# A helical minibinder against a PRD domain protein

The target was a PRD domain protein from Thermoanaerobacterium thermosaccharolyticum. Its binding site was largely helical, with nonpolar patches set among charged side chains and loops.

Target sequence: MNDNITMRLDILLKGNAIDRETLSMTLKIDDLLKSYDTIYRNNEQYEMFITHIAMMIQRVKNNNYVNEVLDDDIYDEIKKCLSYKEAVDILEKIEGISNTILPESERRFIILHLCNLLERGCNK

The starting binder had 68 residues and lay against the site with two helices.

Starting sequence: QNQTEELEKQYQKLYSKSMREAKKQLKKALKKNKKNKKQTLIDIIDIFAKLYKKLDKEFMKIVAKFIQ

The two are predicted to dock like this:
């Protein structure tokens, strides 16, 4: 845990962007993602995803949800991603770890983020 | 202190701004590439990655200010 993820989460904690409960849940999600060979955890896109997850968990604890949602026509294109089904599966596991069911606005953006990670881990 | 709540608000504000900009650019990509669906998906992912990098960079700067 002395990697860029640990440094990033420590900054969020020390800056009081997240609390220790959020940190704990985010670390469990990071552990889950270690089991996915197609997700390359040592890259900038993954680090940004982890920050988003931490901030989402912290926000949801306070019943704060974003109202912006990816439009249906944009999301229909995202569903064509080869990694789409795996992205949905990962999102459901994230919901289990964070003990929440995310609204569509949060789900669509996280799925796009996961598709980005899965594509980069395989091809780039 | 409500520093956590303030940072949540800042992230949410940046997220909403980035999402609105992403929606604009993605709509243009759909219209421009309507004959090439494979290229449309590539453009969607690339636009998202660039905009999200900007959001992340800006937010981490804000958090760093709160550490001092």

All structures and binding effects described here were computed, and none was measured. A script chose the changes, making each mutant from the best design so far, called the current lead.

## The target's acidic stretch and its neighbours

In terms of predicted binding, Lys27→Met was neither a gain nor a loss relative to the starting design. The lysine, on binder helix 1, had formed salt bridges with target Asp71 and Asp73. Methionine gave these up and lay against Asp71 and Ile74, so nonpolar contact may have made up for the lost charge pairing.

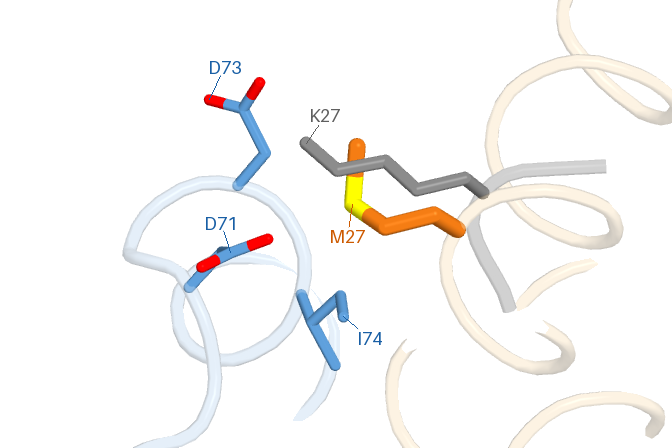
Lys27→Met beside target Asp71, Asp73 and Ile74, with the old side chain gray, the new one orange and target residues blue. Dashes in these pictures mark polar contacts in a single prediction; the text follows the consensus of the predictions, so the two can differ.

Ser16→Asn, also on helix 1, was likely a wash. Serine had only grazed target Glu68, and although the longer asparagine rested against it, the closer contact brought no evident benefit.

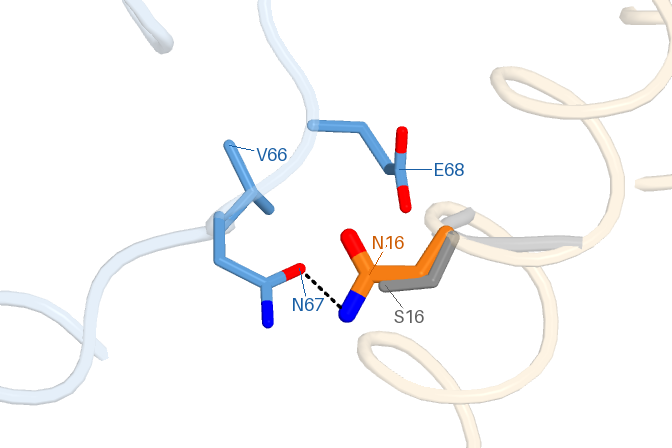
Ser16→Asn with target Val66, Asn67 and Glu68.

Two changes were then made together, Arg20→Tyr and Phe48→Tyr, and predicted binding was unchanged. On helix 1, position 20 lost its salt bridge to target Glu68 and found no lasting replacement. On helix 2, the new Tyr48 kept target Phe109 and Leu112 as neighbours and exchanged His113 for Leu70. A loss at one position could have hidden a gain at the other, and neither change was kept.

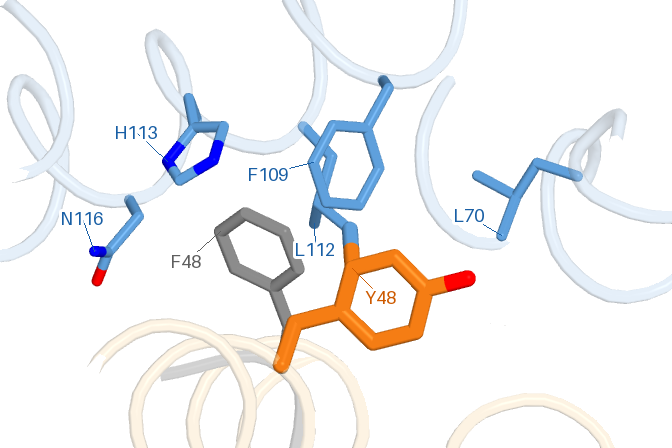
Phe48→Tyr among target Leu70, Phe109, Leu112 and His113.

## The nonpolar face of helix 2

What Ile45→Phe did to predicted binding was improve it. Isoleucine had leaned only on target Asn116, whereas the ring also reached Leu112, Cys115 and Arg120. The larger, flatter side chain probably covered surface that the branched one had left open. This mutant became the current lead.

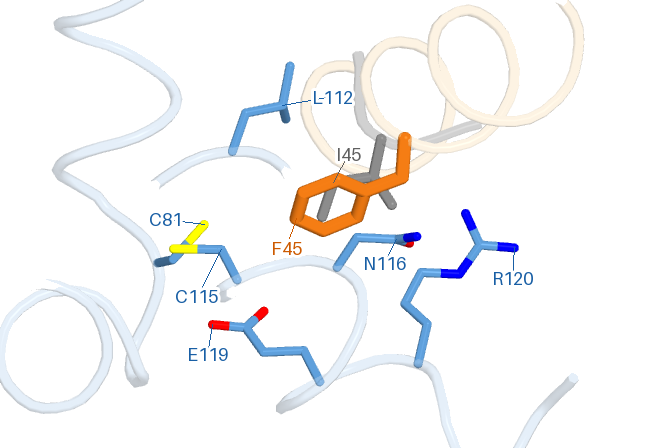
Ile45→Phe near target Leu112, Cys115, Asn116 and Arg120.

For modelled binding, Met60→Phe was no advance on the current lead and no retreat. The ring kept methionine's contacts with target Arg8, Ile11 and Leu12 and added Thr51. Apparently either large nonpolar residue served here, and methionine stayed.

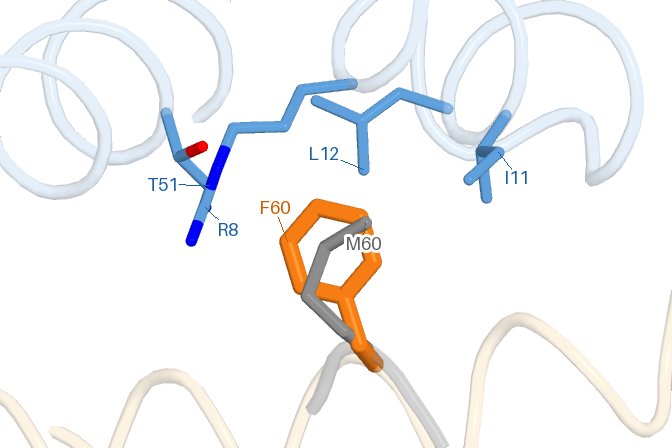
Met60→Phe with target Arg8, Ile11, Leu12 and Thr51.

## The binder's ends and the polar rim

Glu5→Thr probably made no difference to binding. Neither side chain, near the start of binder helix 1, made steady contact with the target, so there was little to lose or gain.

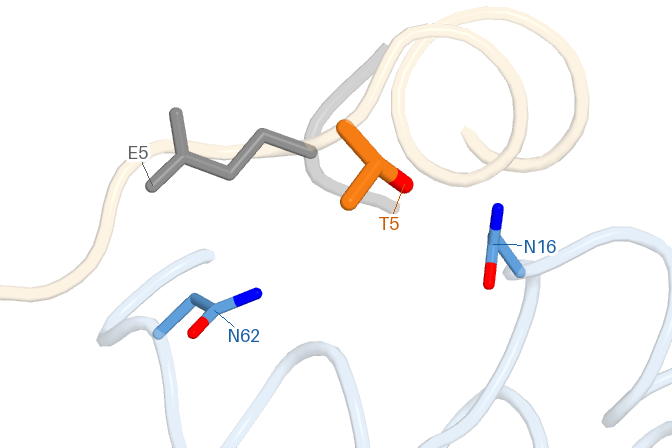
Glu5→Thr with target Asn16 and Asn62.

The next change was Glu8→His, and the computed outcome was no change in binding. Glutamate had rested on target Gln58 and hydrogen-bonded to Asn62. Histidine bonded instead to the backbone of target Ala17 and touched Met55, Gln58 and Arg59. Binder Thr4 meanwhile lost its contact with target Gln58, and binder Tyr11 its packing on target His52, perhaps offsetting the new contacts.

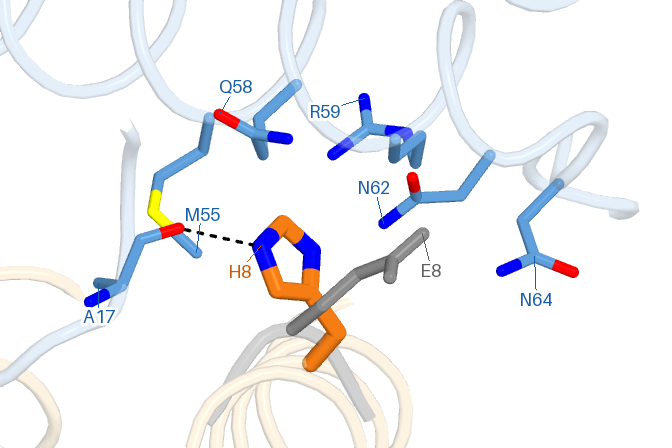
Glu8→His among target Ala17, Met55, Gln58, Arg59 and Asn62.

What the pair Lys53→Arg and Ile67→Val did to predicted binding was essentially nothing. Arginine, on helix 2, preserved the salt bridge to target Glu44 and the contact with Met48. Valine, in the binder's tail, touched target Ile11 and Lys14 as isoleucine had. Both changes conserved chemistry and partners alike.

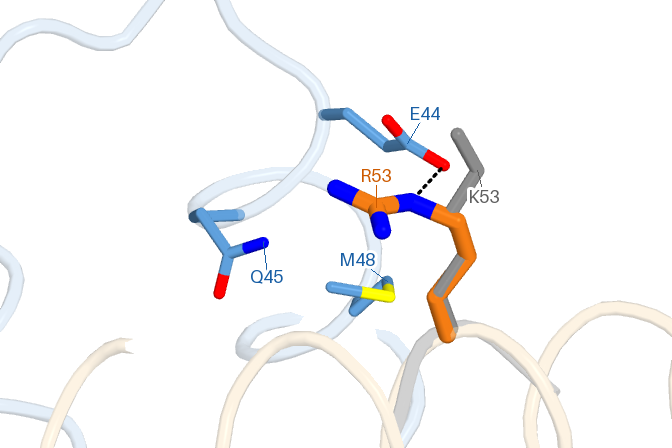
Lys53→Arg beside target Glu44, Gln45 and Met48.

In terms of expected binding, Phe66→Leu came out level with the current lead. The ring at the end of helix 2 had lain over target Gly15, which leucine hardly reached. That peripheral contact seemed to contribute little.

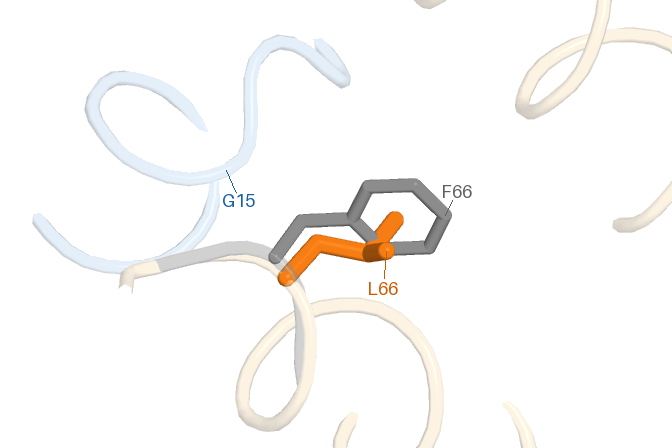
Phe66→Leu next to target Gly15.

## The middle and margins of the site

Lys37→Val was likely neutral. The lysine, early in helix 2, had sat near the like charge of target Lys80. Valine removed that pairing and packed against Lys80, while binder Leu41 gained contact with target Glu77. Any repulsion may have been weak, since flexible lysines can turn away into water.

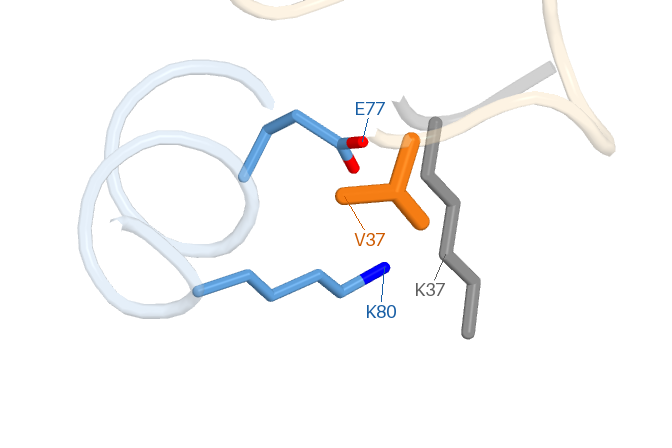
Lys37→Val with target Glu77 and Lys80.

The binder next received Phe48→Gly and Tyr52→His, and predicted binding held steady. Glycine left almost nothing where the ring had met target Leu112 and His113. The new histidine kept tyrosine's neighbours, target Met48, His52 and His113, but its hydrogen bond went to the Met48 backbone instead of target His52. Binder Met19 and Ile44 gained contacts with target Leu70 and Ile78, respectively. These may have compensated, though the contacts did not fully explain why losing a whole ring was tolerated.

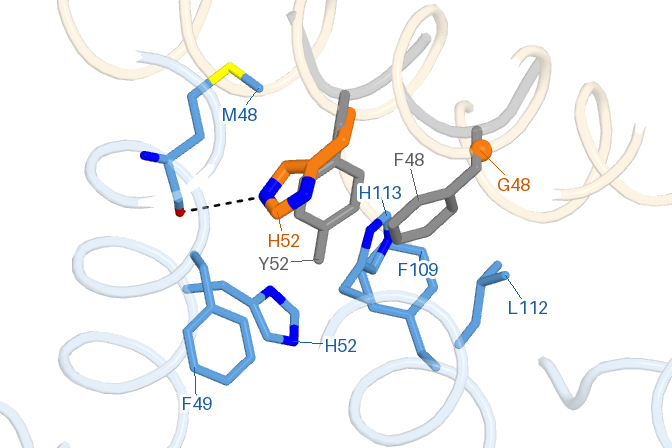
Phe48→Gly and Tyr52→His with target Met48, His52, Phe109, Leu112 and His113.

The Gln3→Asn mutant did essentially nothing to computed binding. Shortening this side chain at the tip of helix 1 largely withdrew it from target Asn16, a contact that appeared dispensable.

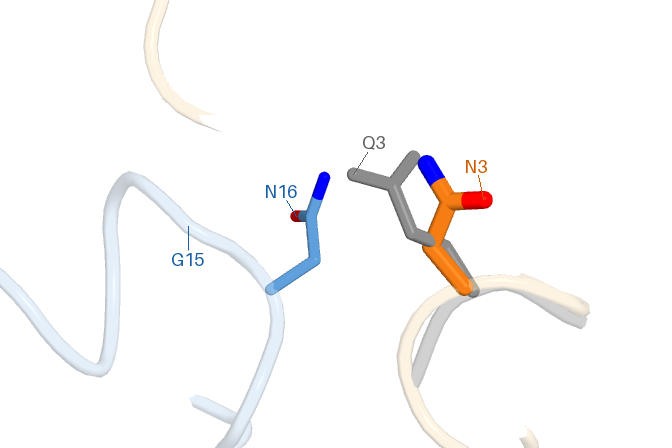
Gln3→Asn near target Gly15 and Asn16.

For predicted binding, Lys53→Arg on its own was neither better nor worse than the current lead. It again kept the salt bridge to target Glu44 and the packing on Met48, suggesting that either basic residue suited the position.

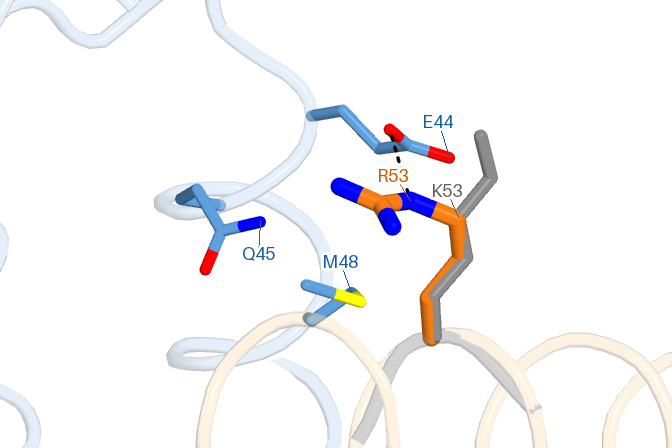
Lys53→Arg alone, with target Glu44, Gln45 and Met48.

Thr40→Asn was likely a draw. Threonine, on helix 2, had rested against target Glu77, and asparagine added a hydrogen bond to it. Such bonds often gain little because they replace bonds to water, and binder Leu30 also lost contact with target Asp73. The current lead still carried only Ile45→Phe.

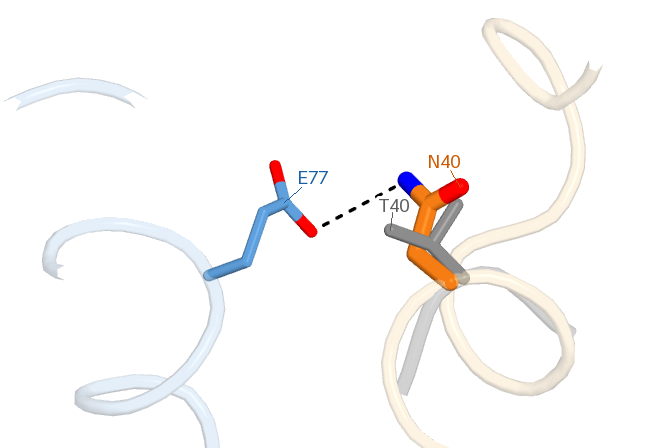
Thr40→Asn beside target Glu77.

## Around target His52 and the Val66 loop

Glu8→Val and Asp56→Met were introduced together, and the predicted outcome was an improvement. Valine gave up the hydrogen bond to target Asn62 but packed among Gln58, Arg59, Asn62 and Asn64. On helix 2, aspartate had paired with target Arg8 and touched Met48. Methionine dropped that salt bridge and lay across target Met48, Thr51 and His52.

Both changes replaced an acid with a nonpolar group, plausibly making the interface less costly to shield from water. Neither was tried alone, so the credit could not be divided. Both passed into the current lead.

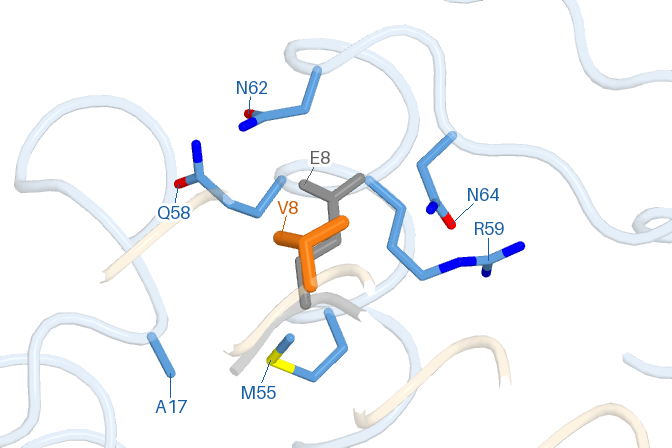
Glu8→Val among target Gln58, Arg59, Asn62 and Asn64.

What Met19→Leu did to modelled binding was strengthen it. Leucine, midway along helix 1, kept the contacts with target Glu68 and Phe109 and added Val66. Binder Ser16 gained a hydrogen bond to target Glu68, while binder Lys23 lost its salt bridge to the same residue. The branched, less flexible leucine may have fitted better beside this loop, and it was carried forward.

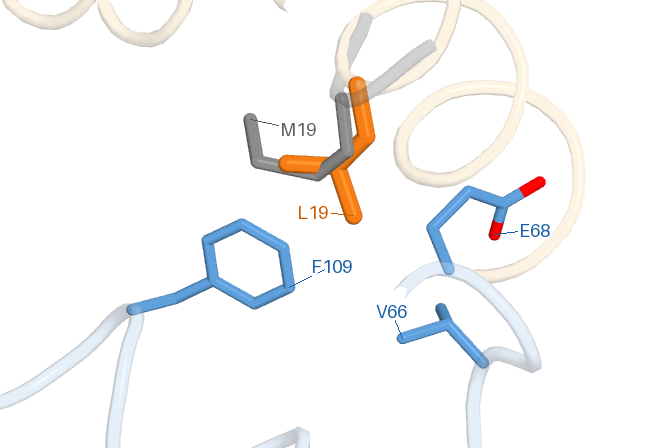
Met19→Leu with target Val66, Glu68 and Phe109.

## Target Asn116 and the Ala17 patch

In terms of predicted binding, Ala49→Asn with Ile67→Val was a step backward from the current lead. Alanine, on helix 2, had just brushed target Gln45 and Asn116, and asparagine formed a hydrogen bond to Asn116. Valine again kept target Ile11 and Lys14. Elsewhere, binder Ile44 left target Leu112, and binder Phe59 left target Leu12 and Ala17.

Because Val67 had been tolerated in an earlier pair, the likelier cause was the larger, polar Asn49 disturbing the seating of helix 2, although it was never tested alone. The pair was discarded.

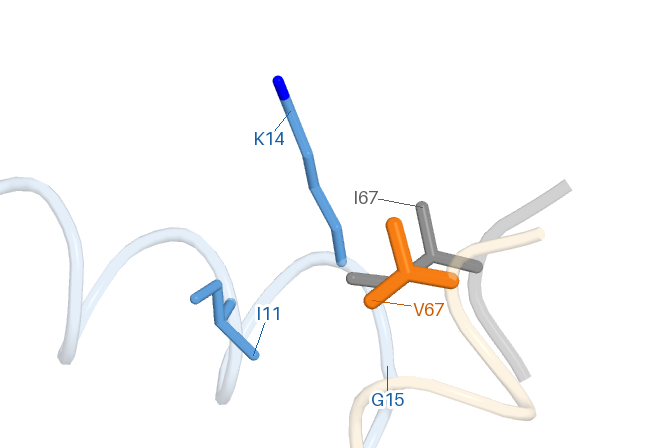
Ile67→Val with target Ile11, Lys14 and Gly15.

Thr4→Leu was likely a setback. Threonine, near the start of helix 1, had hydrogen-bonded to the backbone of target Asn16 and touched Gln58. Leucine kept Gln58 and reached target Ile18 and Asp19, but had no hydroxyl to offer. The extra packing apparently did not repay the lost bond, and threonine was retained.

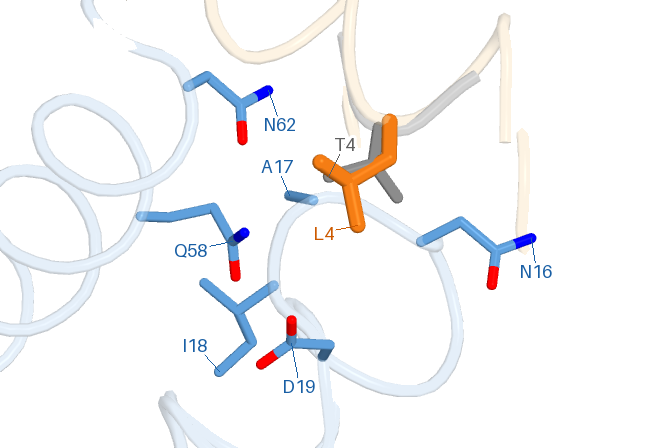
Thr4→Leu near target Asn16, Ile18, Asp19 and Gln58.

With the change Phe59→Met, the predicted outcome for binding was a steep decline. The ring on helix 2 had spanned target Leu12, Ala17 and Met55, whereas methionine held only Met55. Binder Gln3 and Thr4 also lost their hydrogen bonds to the backbone of target Gly15 and Asn16, and new polar contacts further along helix 1 did not compensate. The ring probably both filled this nonpolar patch and helped hold the tip of helix 1 against the target. The mutant was set aside.

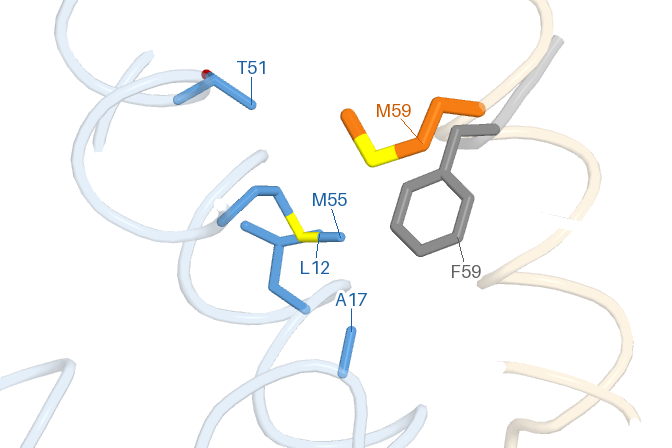
Phe59→Met among target Leu12, Ala17, Thr51 and Met55.

## The whole interface

The best design carried Glu8→Val, Met19→Leu, Ile45→Phe and Asp56→Met. It was predicted to bind far better than the starting design, with a confidently modelled interface.

Final sequence: QNQTEELVKQYQKLYSKSLREAKKQLKKALKKNKKNKKQTLIDIFDIFAKLYKKLMKEFMKIVAKFIQ

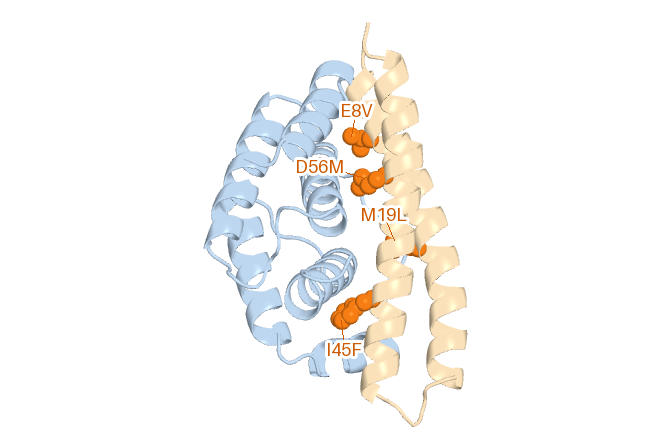
The final complex, with the target pale blue, the binder pale orange and side chains that differ from the start as orange spheres.

The predictions favored well-fitted nonpolar side chains at a few binder positions: phenylalanine at 59 over target Leu12, Ala17 and Met55, phenylalanine at 45 against target Cys115, Asn116 and Arg120, and leucine at 19 beside target Val66 and Phe109. Valine at 8 and methionine at 56 were favored as a pair over the original acids. Among polar contacts, the clearest preference was for threonine at 4, bonded to the target's Asn16 backbone.

Binder positions 3, 5, 16, 27, 37, 40, 53, 60 and 66 accepted the replacements tried, and neither an added hydrogen bond nor a salt bridge was a dependable guide to predicted binding. The predictions argued against giving up the ring at 59, putting a bulky nonpolar residue in place of the hydroxyl-bearing one at 4 and, less certainly, replacing the small alanine at 49 with a larger polar side chain.